# Designing a minibinder for a NadR/Ttd14 AAA domain protein

The target is the NadR/Ttd14 AAA domain-containing protein from Flavobacteriales.

Target sequence: MNKAINKKVVITGGPGTGKTSVIKELTNRGYKCFDEGSRDIILNLSLKGKTFKSDPSTFSDSLYTVRNKHYTDSQKKEYNRKTVFFDRGIHDILAYLRYINKNNKYWEDIILNYQYDTVFVFPPWKEIYTTDNVRQEDFKESKEVNTQIIKLYKESNSNIIKIPKMTIEERVNFIINHLFNNGE

Starting binder: MNATEEELLELIEEIEEVMEETGFKLSLEEYKKKFSKYSDEDVQLAANVAYQVLFGYLGKEYN

Structure prediction before any mutation:
């Protein structure tokens, strides 16, 4: 068996909570992060001959393609005994599909091939949404999806840690201290 | 005038960055004004895509 033995850490949670900035700062500090760019997601959809505005199944397939590549790359020998970070995990895809009642045996079985060790969750922030009805519905949806994300990672025996709202630097230090400096 | 595919990808990335910095406080109309060199249709599409990408799943249209 030539797969790396390492610690796989997911950064996930509500949209617009600075997750991308946290991932960028972890990279700047020398940690390996498998991140997603919007261009990677969109180009993968274009390569399948479909627009980005396709149905949930096509969107989920695009996300899976990107995240499976990251997971497979993380198993290379160069990452043996390392900690590697993921900008969301494959499990996030199924969590959304469960939320919209579009999960099936195919997706339920796929995640059994993937294991993440620790999941840091940025809970949705009410303050980034205006108070109008449309934005409040979107905030409610983000909370419900976040609940499904946490539930699914718990079912998969990942160690889940919620990150309080704080500055980018403080959140990066929180993550690093939890993983390396906690005297665990 | 409708943007090319590459111009649309650039617009999506720009709107995504604004959303990461300011959250979801700007309305679609404010994005149309901010990116007035693009057609309203292109800004609507790019805002929808940026919003869905940030959510990490297919969401509702951005308003």
């Amino acid at each position: 068996m030539n797969k790396a033995i390492n610690k796989k850490v997911v950064i996930t949670g509500g949209p617009g909570t600075g997750k991308t900035s946290v991932i960028k700062e972890l990279t700047n500090r020398g940690y390996k992060c498998f991140d997603e760019g919007s261009r990677d997601i969109i180009l993968n959809l274009s390569l399948k001959g479909k627009t980005f505005k396709s149905d949930p199944s096509t969107f989920s397939d695009s996300l899976y393609t990107v995240r499976n590549k990251h997971y497979t790359d993380s198993q290379k020998k160069e990452y043996n005994r390392k900690t590697v970070f993921f900008d969301r995990g494959i499990h996030d895809i199924l969590a959304y599909l469960r939320y919209i009642n579009k999960n099936n045996k195919y997706w339920e079985d796929i995640i059994l091939n993937y294991q993440y060790d620790t999941v840091f969750v940025f809970p949705p922030w009410k303050e980034i949404y205006t108070t109008d009805n449309v934005r409040q519905e979107d905030f409610k949806e983000s909370k419900e999806v976040n609940t499904q994300i946490i539930k699914l990672y718990k079912e998969s025996n990942s160690n889940i840690i919620k990150i309080p709202k704080m500055t980018i630097e403080e959140r990066v230090n929180f993550i690093i201290n939890h993983l390396f400096n906690n005297g665990e | 005038m409708n943007a090319t595919e590459e111009e649309l990808l650039e617009l999506i990335e720009e709107i995504e960055e604004v959303m990461e910095e300011t959250g979801f406080k700007l309305s679609l109309e404010e994005y149309k004004k901010k990116f007035s060199k693009y057609s309203d249709e292109d800004v609507q599409l790019a805002a929808n895509v940026a919003y869905q990408v940030l959510f990490g799943y297919l969401g509702k249209e951005y308003n």

None of these binders has been made or assayed, so all structures and outcomes are computed predictions.

## Helix 3 and the C-terminal loop

Q: What does p.Leu54Ile do in the binder's helix 3?

A: It ranks worse than the starting design, which remains the incumbent. Isoleucine keeps the backbone hydrogen bond to target Arg88 and adds packing against Pro15. Its branching next to the backbone may suit this helical site less well.

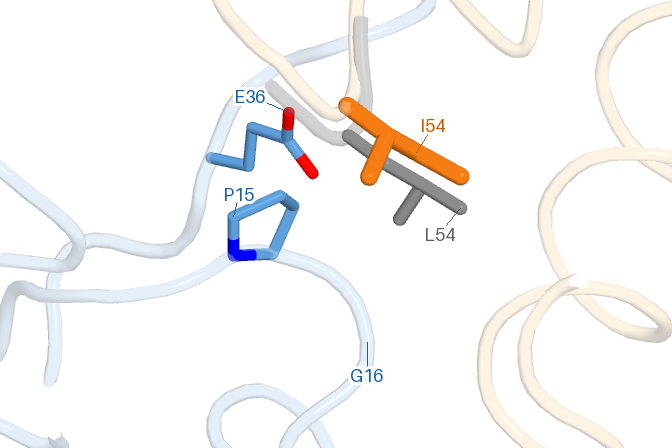
Binder mutation p.Leu54Ile, with the old side chain gray, the new one orange, and target Pro15, Gly16 and Glu36 blue. In every panel, a dashed line is a polar contact in that particular model; the description keeps to bonds found in a majority of the models.

Q: How does the polar substitution p.Leu54Asn fare?

A: The calculation strongly disfavors it. Leucine's backbone bonds to target Arg88, whereas the variant cannot be placed reliably. Together with isoleucine, this suggests that both leucine's shape and its hydrophobicity matter.

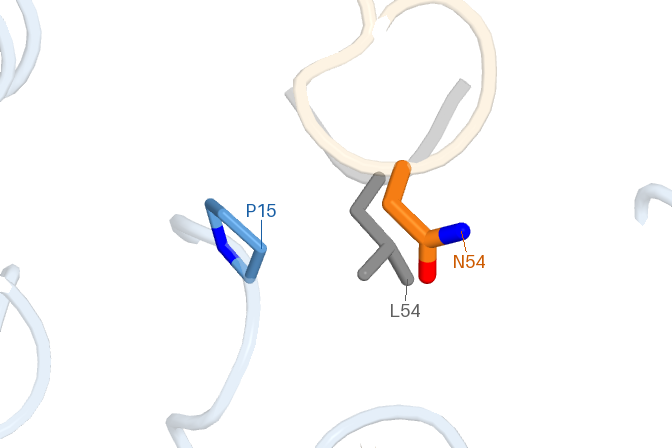
Mutation p.Leu54Asn beside target Pro15.

Q: What follows from p.Tyr62Asp in the binder's C-terminal loop?

A: The design ranks far worse. Tyrosine lies against target Arg135 and hydrogen-bonds to it, while aspartate yields no dependable binding mode. A complementary charge apparently cannot replace the ring.

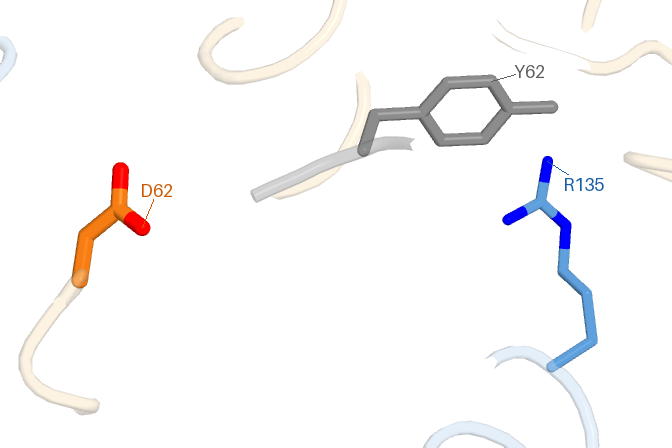
The p.Tyr62Asp variant laid onto the earlier design's pose, with target Arg135.

## Helix 1 and the target helix it faces

Q: What is the effect of p.Ile12Leu?

A: It underperforms in silico. Isoleucine contacts target Ile42, and leucine also reaches Ser38 and Arg39. Other contacts form too, but binder Glu16 approaches target Glu36, and repulsion between these acids may offset the gains.

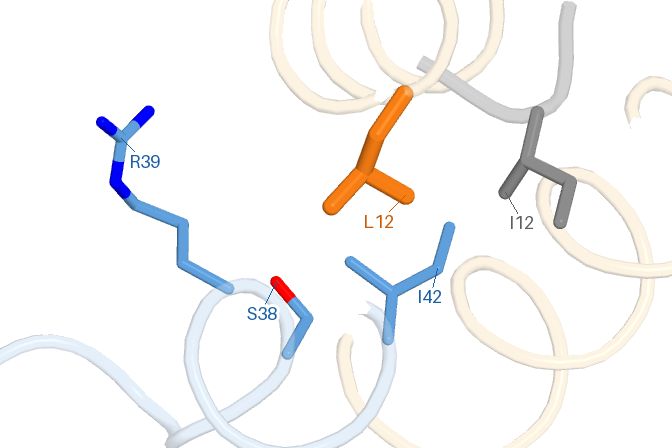
Mutation p.Ile12Leu with target Ser38, Arg39 and Ile42.

Q: One turn along, how does p.Glu16Ala compare?

A: It ranks worse. Alanine cannot make glutamate's hydrogen bond to target Ser38. The binder's Phe24–Lys25 loop also loses contacts with target Ile128 and Tyr129, so the bond may help position its surroundings.

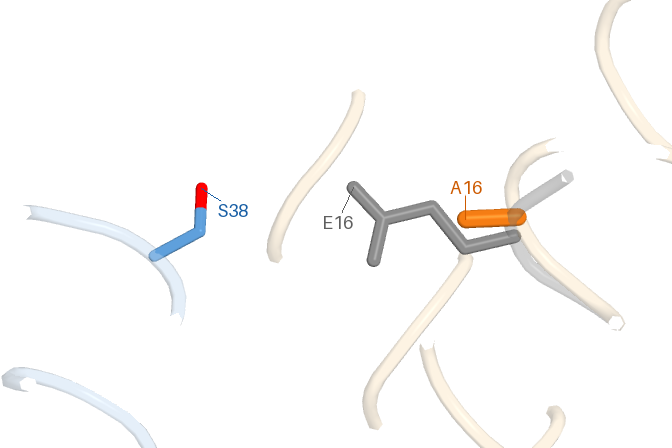
Mutation p.Glu16Ala near target Ser38.

Q: And p.Glu16Gln?

A: It ranks about level, and the incumbent stays. Glutamine preserves the bond to target Ser38, while binder Val53 gains contact with target Glu36. In this pose, hydrogen bonding seems to matter more than charge at position 16.

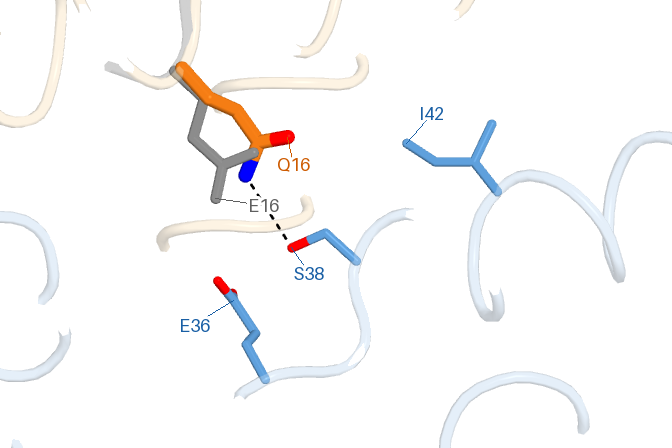
Mutation p.Glu16Gln with target Glu36, Ser38 and Ile42.

Q: What happens when p.Leu9Phe introduces a ring?

A: The ranking hardly moves, so leucine is kept. Both side chains rest on target Arg39 and Ile42, and phenylalanine extends to Leu43 and Leu47. Touching more surface brings no predicted advantage here.

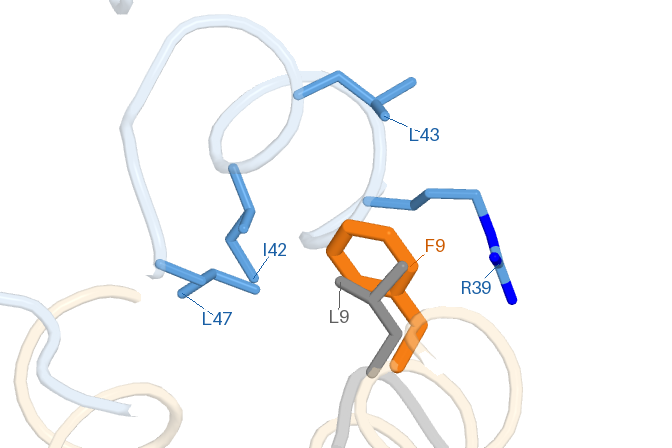
Mutation p.Leu9Phe among target Arg39, Ile42, Leu43 and Leu47.

## Along helix 3

Q: How does p.Gln52Arg fare?

A: It ranks far better and becomes the incumbent. Glutamine lies against target Phe52, whereas arginine lies on Ile42 and hydrogen-bonds to Ser46, plausibly suiting its long aliphatic stem and polar tip.

The pose also shifts. Binder Leu8 and Leu9 meet target Leu43, and Leu9 trades target Ile42 for Asp40. Binder Glu6 loses its salt bridge to target Arg39, and binder Glu16 its bond to target Ser38. The benefit may come from this whole rearrangement.

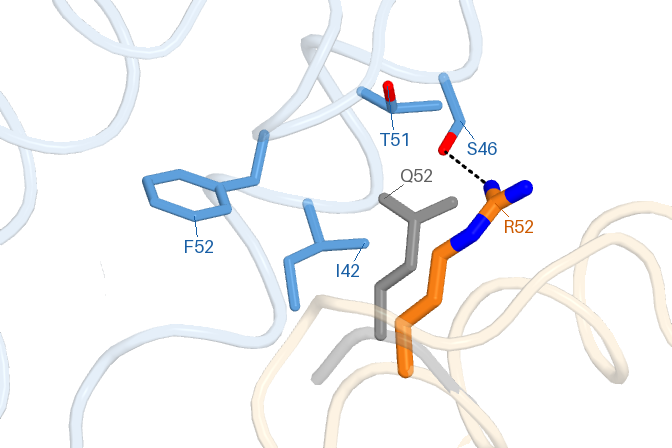
Mutation p.Gln52Arg with target Ile42, Ser46, Thr51 and Phe52.

Q: With Arg52 in place, what does p.Gln44Lys do?

A: It performs much like the incumbent and is not adopted. Neither side chain holds a lasting target contact. Binder Glu20 and Phe24 gain interactions while Leu45 and Tyr62 lose some, and these changes may cancel.

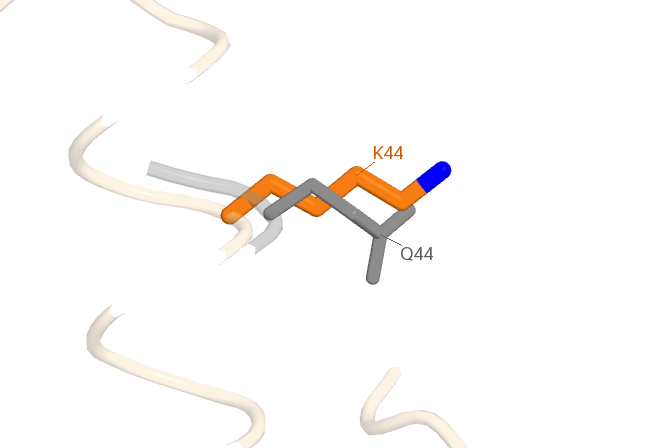
Mutation p.Gln44Lys, with no target residue close enough to draw.

## Around the target's Pro15–Thr20 segment

Q: What comes of p.Glu20Met in helix 1?

A: The calculation disfavors it. Glutamate only skims target Gly16 through Thr20, while methionine settles against Gly16. The backbone amides and hydroxyls of this stretch may prefer a carboxylate to a nonpolar chain.

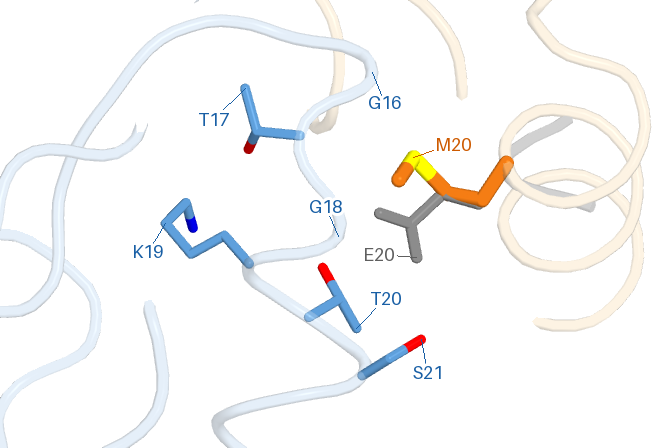
Mutation p.Glu20Met beside target Gly16 through Ser21.

Q: How does p.Leu54Ile behave alongside Arg52?

A: It ranks far worse. Leucine merely brushes target Pro15, Gly16 and Thr20, whereas isoleucine presses on Pro15. Binder Leu8 loses target Leu43, and binder Leu45 loses target Ser46 and Leu47, suggesting that the altered branching disturbs packing farther away.

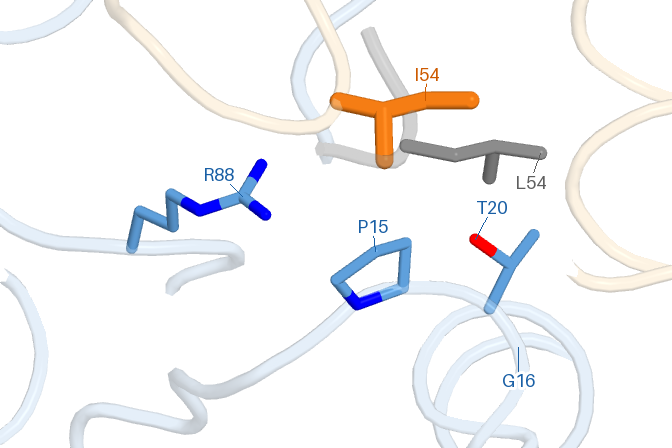
Mutation p.Leu54Ile with target Pro15, Gly16, Thr20 and Arg88.

## Near the binder's termini

Q: What does p.Leu58Lys do in the C-terminal loop?

A: It underperforms in silico. Leucine nestles among target Phe52, Lys53, Tyr96, Tyr99 and Val145, while lysine makes only glancing contacts. This largely aromatic, nonpolar patch probably accommodates a charge poorly.

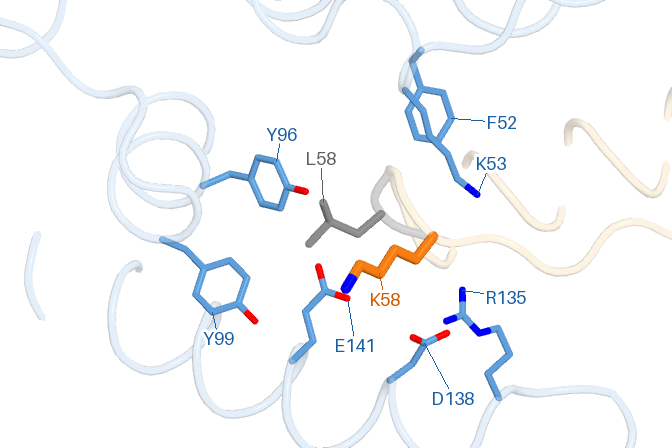
Mutation p.Leu58Lys with target residues including Phe52, Lys53, Tyr96 and Tyr99.

Q: How does p.Glu5Asp, early in helix 1, compare?

A: It is strongly disfavored by the calculation. Glutamate grazes target Leu43 and Asn44, and aspartate grazes Ser46, so direct contacts explain little. The pose shifts, taking binder Leu8 and Leu9 off target Leu43 and restoring some starting contacts. Aspartate's lower helix propensity may contribute.

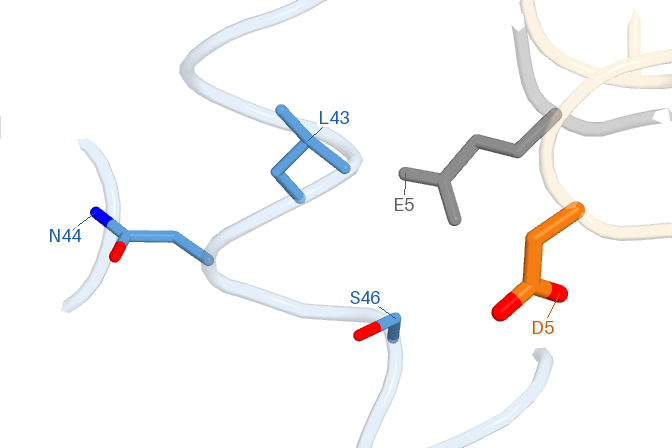
Mutation p.Glu5Asp near target Leu43, Asn44 and Ser46.

Q: What about the nonpolar substitution p.Tyr62Leu?

A: This ranks far worse. Tyrosine's packing and hydrogen bond with target Arg135 give way to an uncertain placement of the binder. Since aspartate fares similarly, the site seems to need tyrosine's ring, its hydroxyl or both.

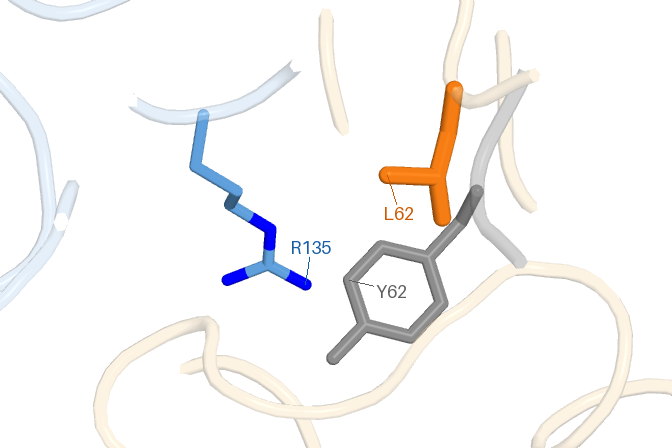
Mutation p.Tyr62Leu beside target Arg135.

## The contact faces of helices 1 and 3

Q: What is the effect of p.Leu45Thr in helix 3?

A: It outperforms the incumbent in silico and is carried forward. Leucine rests on target Leu43, Ser46 and Leu47, which threonine scarcely reaches. Binder Glu20 gains a hydrogen bond to the backbone of target Thr20, while binder Arg52 and Gly56 lose theirs to target Ser46 and Tyr96, respectively. A smaller side chain may ease the fit, but the contacts offer no clear explanation.

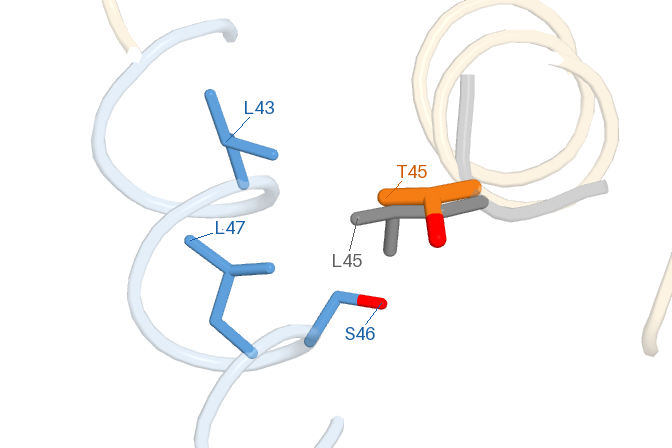
Mutation p.Leu45Thr with target Leu43, Ser46 and Leu47.

Q: With Thr45 and Arg52 present, how does p.Phe55Leu fare?

A: It underperforms by a wide margin in silico. From helix 3, phenylalanine spans target Pro15, Ile128, Asp138 and Phe139, while leucine retains only Pro15. Binder Leu8 and Leu9 also lose packing, so the broad ring may anchor the overall pose.

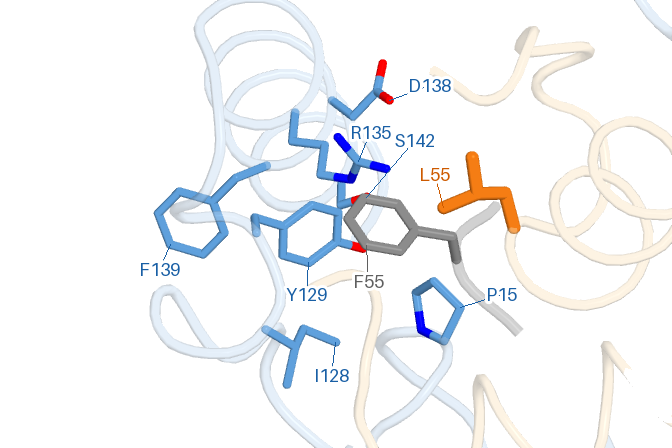
Mutation p.Phe55Leu with target residues including Pro15, Ile128, Asp138 and Phe139.

Q: What does p.Ile12Val do in helix 1?

A: It ranks far worse. Isoleucine touches target Arg39 and Leu43, but the shorter valine reaches only Arg39. Binder Glu13 loses its salt bridge to that arginine, and binder Glu20 and Leu26 lose hydrogen bonds. With leucine also disfavored earlier, both size and branching appear to matter.

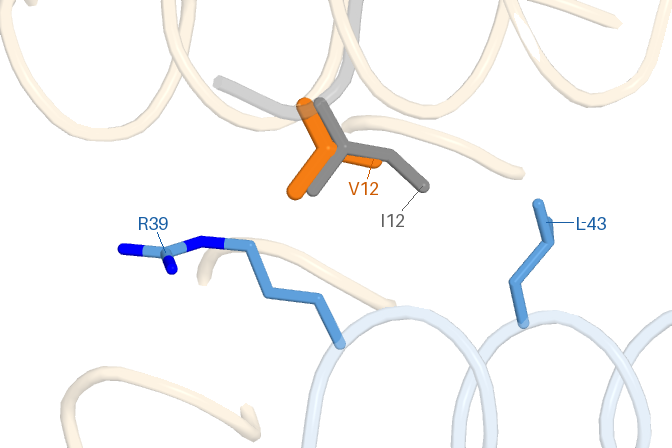
Mutation p.Ile12Val with target Arg39 and Leu43.

## The whole interface

The best design carries p.Leu45Thr and p.Gln52Arg. It ranks far better than the start, and its interface is predicted with confidence.

Final binder: MNATEEELLELIEEIEEVMEETGFKLSLEEYKKKFSKYSDEDVQTAANVAYRVLFGYLGKEYN

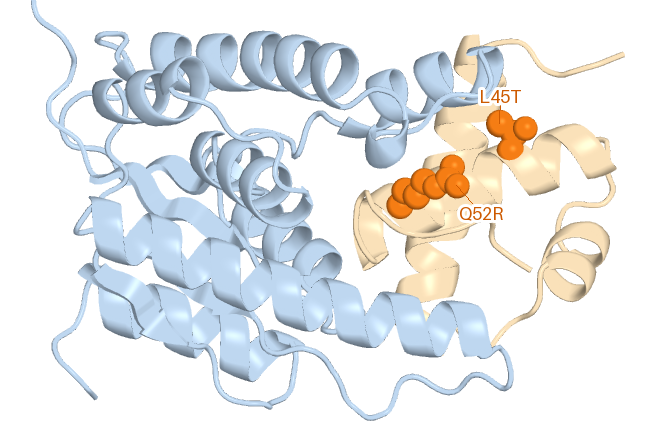
The final complex, with the target pale blue, the binder pale orange, and the side chains from p.Leu45Thr and p.Gln52Arg as orange spheres.

## What this target wants from a binder

Along the target's Arg39–Leu43 helical face, the predictions favor nonpolar packing from binder Leu8, Leu9, Ile12, Val49 and Val53, with binder Glu13 and Glu16 pairing with target Arg39. They strongly favor arginine over glutamine at binder position 52, against target Ile42, and prefer the smaller threonine to leucine at 45.

Elsewhere, large side chains carry the modelled interface. Binder Phe55 bridges target Pro15 and Phe139, binder Tyr62 engages target Arg135, and binder Leu58 sits against target Phe52 and Tyr99. Near target Thr20, the calculation prefers glutamate to methionine at binder position 20. Binder Tyr51 and Tyr57 add packing and hydrogen bonds, though no trial probes them.

The predictions argue against removing the rings at binder positions 55 and 62, putting lysine at 58, or stripping the polar group from 16. They also disfavor seemingly conservative swaps at binder Glu5, Ile12 and Leu54, even where the replacement touches more of the target.